Q: The target is a SirA-like protein from Betaproteobacteria, possibly a single domain of it: MNTPTIVDARGMEPPVPFEMAMEAVADLAPGQAVTLLLDRMPHPLFRILDRDGYRYTPTVRDDAVVEVLIERP

The starting binder is a nanobody, numbered sequentially rather than by an antibody scheme: EVQLVESGGGVVQPGGSLRLSCAASGFTIGSSNMYWYRQAAGIERELIASISSSGFIYYADSVKGRFTISRDNSENTMYLQMNSLRAEDTGLYYCVKPENENSDPLFDDEELHWGQGTLVTVSS

Predicted structure:
């Protein structure tokens, strides 16, 4: 089983994190997953993912990095 | 002073087409993420299309394949071409931008500048 793709948008200038996240989600095929690494919790992204039927699991690491696992069922 | 002025709304039959315009002033439209939101009566505003400063385009599933977002930087104007319109597309359509250039739409949707809206009515 392949390691999930990592998309690291930390430290990027706006609007690069948005572009990277939306491109990663758009590229997901059914059954695939991607992990986003972000500096902050992306609440607007969660609303989009909920609307479109994606599953997501946010985790805040001890170093404050926000990891979001996104799965297309 | 930032201003967003939507136009092009109207009454159209199902299956018809409309082209919305968003004339921007007070900033350069090509330097900003730009959004179209819509609001049907009794429901929350929903993001239906966006175009980033680099040209990345997003569409909500409900409009994908029927709507096309674009912009003309020489006219400082964003457009939404709406084809194959349905009754459920009825609503108030807003042109939206981030309030400042350092906001990332992934995190800062609360810092948005909204136009006044243009009404689209799809009815037979």
């Amino acid at each position: 089983m392949n390691t999930p793709t990592i998309v690291d948008a930390r430290g990027m200038e706006p609007p690069v994190p948005f572009e990277m996240a939306m491109e990663a989600v758009a590229d997901l095929a059914p059954g695939q997953a991607v992990t986003l690494l972000l500096d902050r919790m992306p609440h607007p992204l969660f609303r989009i993912l909920d609307r479109d039927g994606y599953r997501y699991t946010p985790t805040v690491r001890d170093d404050a990095v926000v990891e979001v696992l996104i799965e297309r069922p | 002073e930032v201003q967003l002025v939507e136009s092009g709304g109207g009454v159209v039959q199902p299956g018809g087409s409309l082209r919305l315009s968003c004339a921007a002033s007070g900033f350069t439209i090509g330097s900003s993420n730009m959004y179209w939101y819509r609001q049907a009566a009794g429901i929350e505003r929903e993001l239906i299309a966006s175009i980033s400063s680099s040209g990345f385009i997003y569409y909500a599933d409900s409009v994908k394949g029927r709507f096309t977002i674009s912009r003309d930087n020489s006219e400082n104007t964003m457009y939404l071409q709406m084809n194959s319109l349905r009754a459920e597309d009825t609503g108030l359509y807003y042109c939206v931008k981030p309030e400042n250039e350092n906001s990332d739409p992934l995190f800062d949707d609360e810092e948005l500048h909204w136009g006044q809206g243009t009404l689209v009515t799809v009815s037979s």

Where do they meet?

A: On a largely helical surface of the target, where Pro14, Pro15, Pro17, Phe18, Met22, Leu38 and Leu45 offer nonpolar contacts alongside the charged Glu19, Arg40, Arg47 and Arg51. The nanobody engages it mainly through its CDR2 and CDR3 loops. None of these binders has been made or tested; structures and binding effects alike are predictions.

Q: Binder Glu99, in CDR3, has no consistent contact with the target. How does Glu99 to Ile affect affinity?

A: Predicted affinity decreases, and the binder can no longer be placed reliably on the target. The glutamate may support the loop's shape, but the contacts offer no explanation. The starting design remains the current lead.

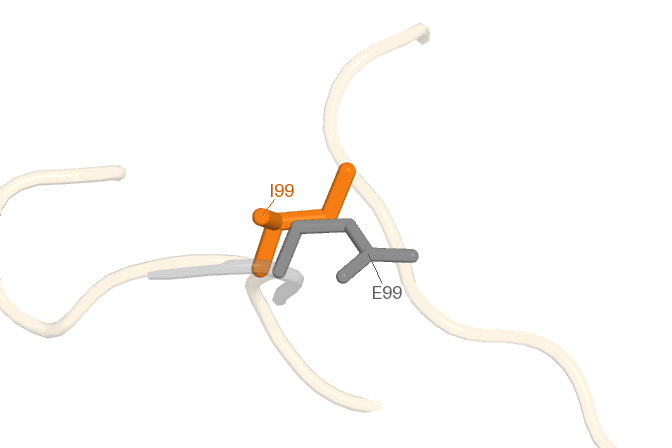
Glu99 to Ile, with the old side chain gray and the new one orange; target residues, blue in close-ups, are too distant to appear here. Throughout, dashed lines are the polar contacts of just the one model drawn; some don't hold up in repeat predictions, and the text doesn't count them.

Q: Binder Asn33, in CDR1, rests against target Pro15. Is Asn33 to Ser a downgrade?

A: No, a predicted upgrade, and it becomes the current lead. Serine still touches Pro15, while binder Ser54 loses its hydrogen bond to target Glu19, so the contacts do not account for the gain.

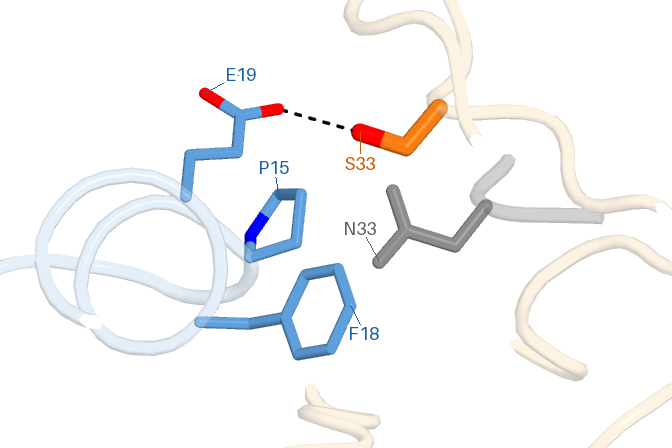
Asn33 to Ser, with target Pro15, Phe18 and Glu19.

Q: Binder Pro105, in CDR3, lies against target Phe18. Judge Pro105 to Ile: does binding drop?

A: No, predicted binding climbs sharply, and the mutation is carried forward. Isoleucine keeps the Phe18 contact. Elsewhere, binder Ser54 regains its hydrogen bond to target Glu19 and binder Glu46 meets target Arg51, though binder Ser33 eases away from target Pro15. Removing proline's backbone constraint may let the loop settle better while keeping a nonpolar side chain beside the aromatic ring.

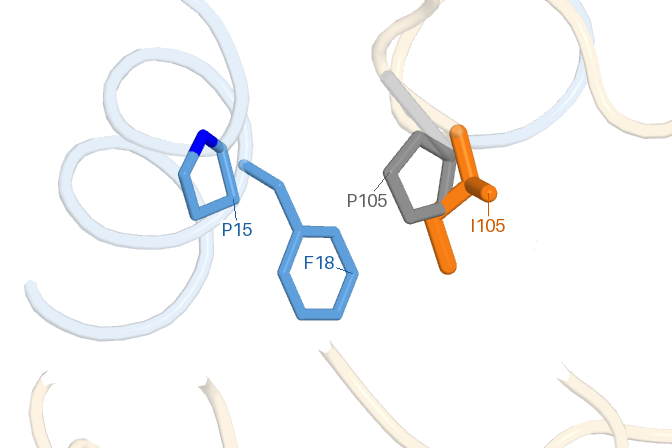
Pro105 to Ile, with target Pro15 and Phe18.

Q: Binder Phe56, in CDR2, covers target Glu19, Met22 and Glu23. Evaluate the effect of Phe56 to His.

A: Computed affinity decreases greatly, so phenylalanine stays. Histidine touches only Glu19. Its smaller, more polar ring is probably a poor match for the methionine and the hydrocarbon stems of the glutamates.

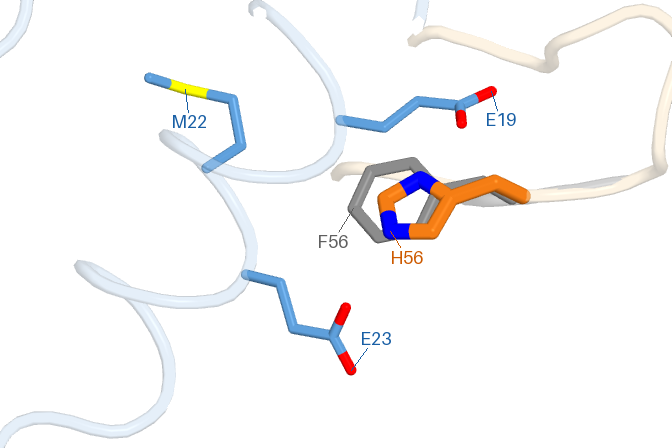
Phe56 to His, with target Glu19, Met22 and Glu23.

Q: Binder Ser103, in CDR3, only grazes target Pro14. Should Ser103 to Val be considered a downgrade?

A: No, it is modelled as an upgrade, and this design is now the current lead. Valine also just grazes Pro14, but binder Tyr35 gains contact with target Phe18. The benefit may be indirect, with the branched side chain steadying the loop.

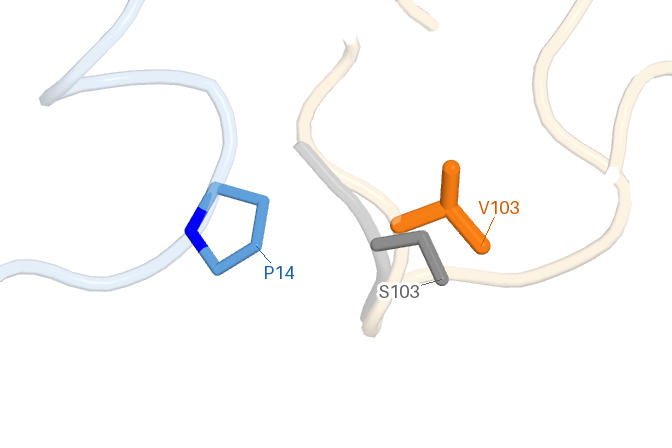
Ser103 to Val, with target Pro14.

Q: Binder Leu106, in CDR3, nestles among target Pro17, Phe18, Ala21, Leu38 and Leu45. Does binding drop with Leu106 to Phe?

A: Yes, predicted binding drops steeply, and leucine is kept. The ring reaches target Met22 but loses Pro17 and Leu38. Binder Asp104 also loses packing against target Pro15 and Phe18, and the hydrogen bond from binder Ser54 to target Glu19 disappears. Phenylalanine seems too bulky or rigid for this hollow, displacing other parts of the interface.

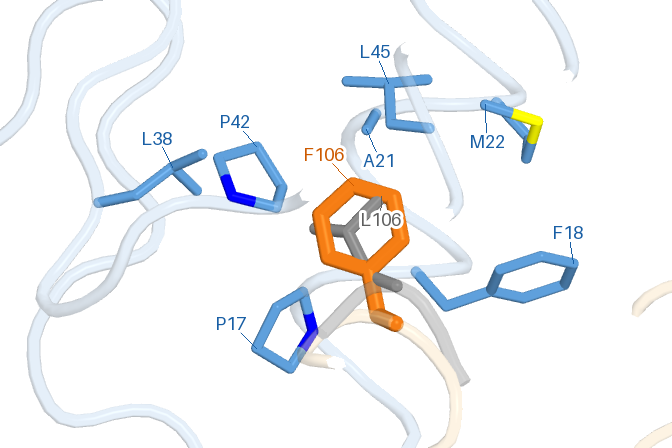
Leu106 to Phe, with target Pro17, Phe18, Ala21, Met22, Leu38 and Leu45.

Q: Binder Tyr58, in CDR2, touches target Phe18 and Met22 and hydrogen-bonds to target Arg51. What does Tyr58 to Phe do to affinity?

A: Expected affinity decreases, so the current lead stands. The ring keeps its packing, and binder Leu106 picks up target Pro42, but without the hydroxyl the bond to Arg51 is gone. The likely cost is that this side chain gives up an interaction and makes no new one.

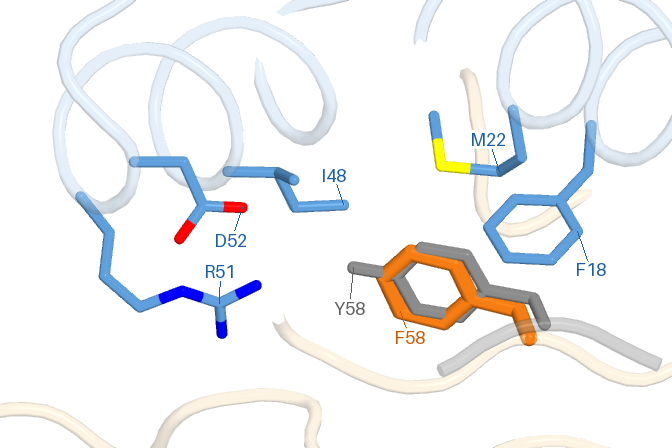
Tyr58 to Phe, with target Phe18, Met22, Ile48 and Arg51.

Q: Binder Asn102, in CDR3, brushes target Pro14. Is Asn102 to Arg a step down from the current lead?

A: No, essentially a lateral move in the predictions, and it is not adopted. Arginine makes the same marginal contact, apparently finding no partner for its charge.

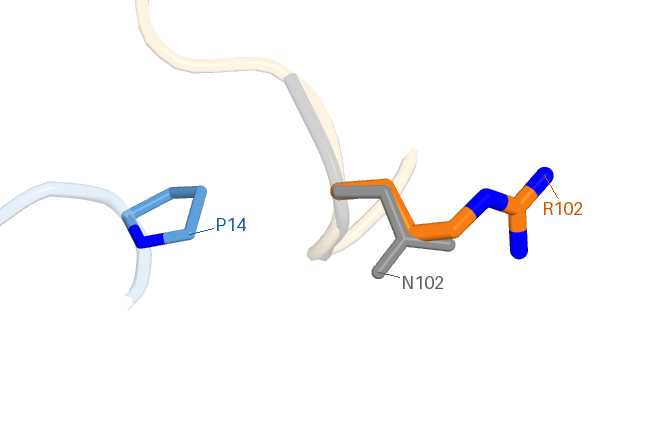
Asn102 to Arg, with target Pro14.

Q: Binder Ser33 now scarcely reaches target Pro15. Judge the reversal, Ser33 to Asn: does binding drop?

A: No, computed binding holds steady, and serine stays. Asparagine restores fuller contact with Pro15 to no evident benefit. Serine's earlier advantage may have depended on the CDR3 sequence, which has since changed.

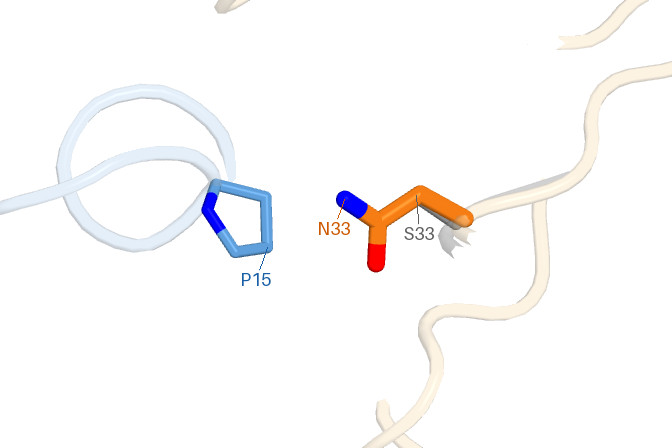
Ser33 to Asn, with target Pro15.

Q: Binder Asp104, in CDR3, fits against target Pro14, Pro15, Pro17 and Phe18 and hydrogen-bonds to the Phe18 backbone. Evaluate Asp104 to Trp.

A: Predicted affinity decreases greatly, and the mutation is dropped. No dependable binding arrangement emerges, so new contacts cannot be assigned. Aspartate probably accepts its hydrogen bond from an exposed backbone amide near the start of a target helix, a role tryptophan's side chain cannot fill.

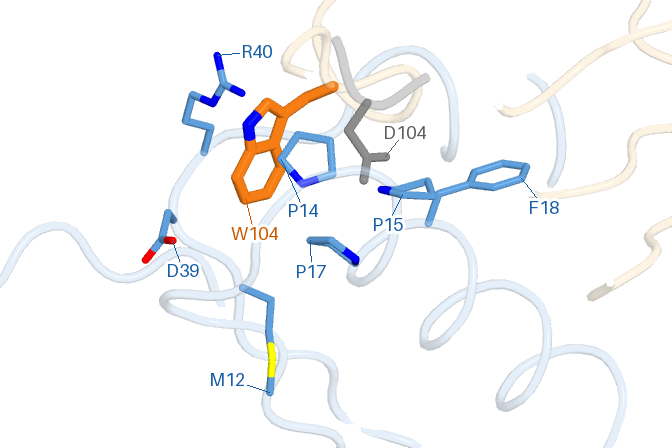
Asp104 to Trp, with target residues including Pro14, Pro15, Pro17 and Phe18.

Q: At that same position beside the target's prolines and Phe18, is Asp104 to Phe a downgrade?

A: Yes, a large predicted downgrade, leaving the current lead unchanged. Again the binder's placement is uncertain. Despite the nonpolar surroundings, an aromatic ring seems unable to replace the compact carboxylate.

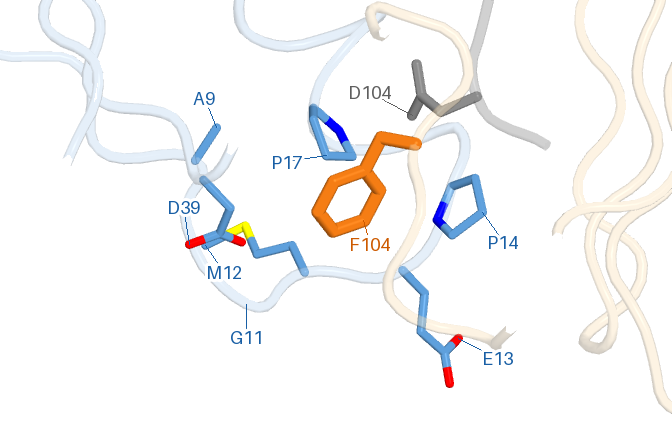
Asp104 to Phe, with target residues including Met12, Glu13, Pro14 and Pro17.

Q: Asp104 to Thr puts a small polar residue in place of that backbone-bonded aspartate. Does binding drop?

A: Yes, modelled binding drops sharply, so aspartate stays. Threonine touches only target Pro14 and lacks the backbone hydrogen bond. Binder Ser52 gains packing against target Pro15 and Glu19, but binder Tyr35 and Tyr58 lose target Phe18, and binder Leu106 trades target Leu38 for Pro42. Being small and polar appears insufficient: all three replacements suggest that aspartate's particular shape and charge matter.

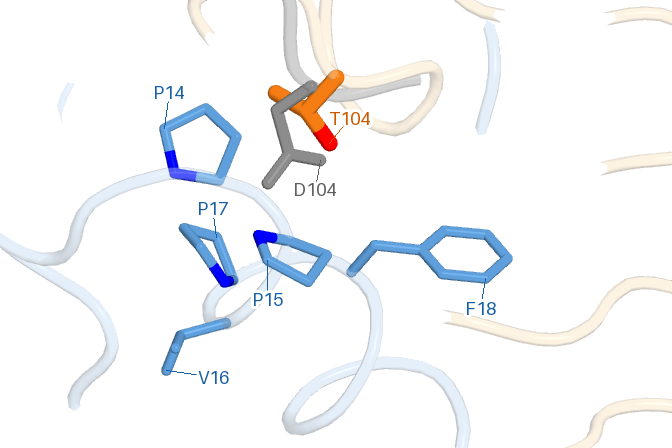
Asp104 to Thr, with target Pro14, Pro15, Val16, Pro17 and Phe18.

Q: Binder Tyr58 still contacts target Phe18, Met22 and Arg51. What is the effect of Tyr58 to Trp?

A: There is no discernible effect on predicted affinity, and tyrosine is retained. Tryptophan keeps Met22 and reaches target Ile48, but loses Phe18 and the bond to Arg51. Binder Ser52 and Leu106 gain packing against target Glu19 and Pro42, respectively. The larger ring's new contact may offset the missing hydrogen bond in a way phenylalanine cannot.

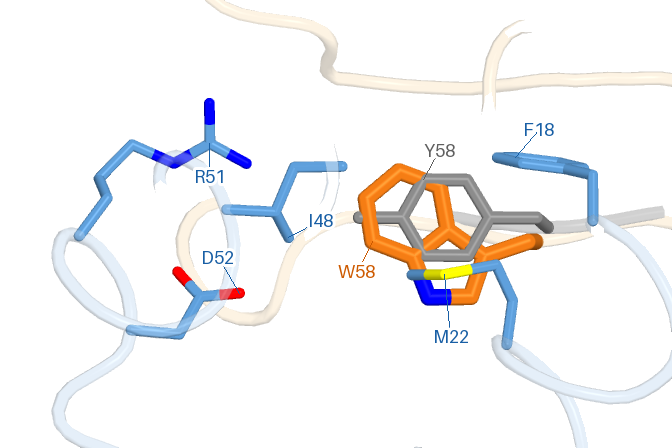
Tyr58 to Trp, with target Phe18, Met22, Ile48 and Arg51.

Q: Back at binder Asn102, with its faint touch on target Pro14, should Asn102 to Trp count as a downgrade?

A: No, it is computed to be about level, and the current lead stands. Even this large ring only skims Pro14, suggesting that the position lies at the edge of the interface.

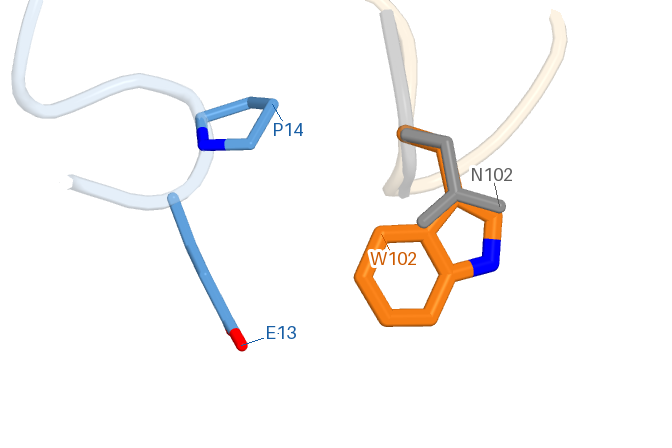
Asn102 to Trp, with target Glu13 and Pro14.

Q: Binder Glu101, in CDR3, also has only glancing contact with target Pro14. Judge Glu101 to Asp: does binding drop?

A: No, predicted binding holds steady, and glutamate is kept. Aspartate preserves the charge and the marginal contact, so the shorter side chain probably changes little for the target.

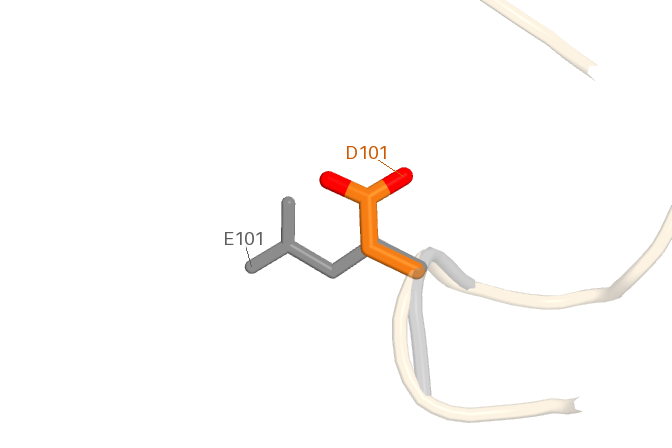
Glu101 to Asp, with no target residue near enough to be drawn.

Q: Binder Ser33 remains just within reach of target Pro15. Evaluate Ser33 to Ile.

A: Expected affinity shows no discernible change, so serine stays. Isoleucine lies against both target Pro15 and Phe18, but the added contact brings no predicted gain, for reasons the contacts do not reveal.

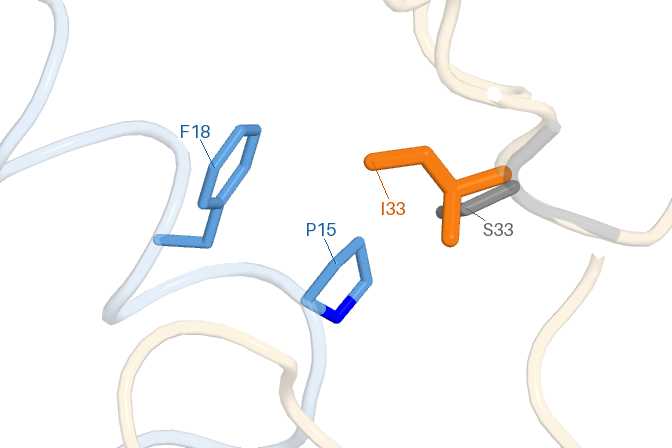
Ser33 to Ile, with target Pro15 and Phe18.

Q: Which design comes out best overall?

A: The one combining Asn33 to Ser, Pro105 to Ile and Ser103 to Val. It is predicted to bind far better than the starting nanobody, and its interface is modelled with confidence.

Its sequence is: EVQLVESGGGVVQPGGSLRLSCAASGFTIGSSSMYWYRQAAGIERELIASISSSGFIYYADSVKGRFTISRDNSENTMYLQMNSLRAEDTGLYYCVKPENENVDILFDDEELHWGQGTLVTVSS

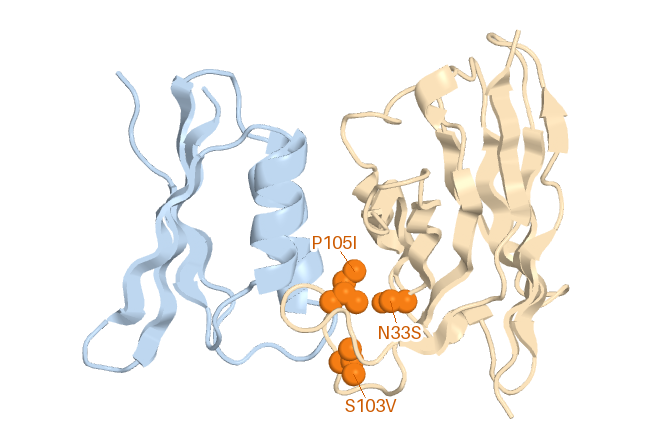
The final complex, with the target pale blue, the binder pale orange and the side chains that differ from the start shown as orange spheres.

Q: What does this target want from a binder?

A: The predictions favor close nonpolar packing around target Phe18, supported by well-placed polar groups. In the binder's CDR3, that means aspartate at 104 to bond with the target backbone, leucine at 106 to fit the hollow by target Leu38, isoleucine over proline at 105 and valine over serine at 103. In CDR2, they favor phenylalanine at 56 against target Met22, and at 58 either tyrosine bonding to target Arg51 or tryptophan reaching target Ile48.

Binder Ser52 and Ser54 hydrogen-bond to target Glu19, binder Phe107 extends the nonpolar contact, and binder Glu46 and Asp109 form salt bridges with target Arg51 and Arg47, respectively, though no mutation tests their importance. Binder positions 33, 101 and 102 tolerate the substitutions tried in the final background.

The predictions argue against replacing binder Asp104, putting phenylalanine at 106 or histidine at 56, simply removing the Tyr58 hydroxyl, or changing Glu99 to isoleucine, even though that glutamate makes no lasting contact with the target.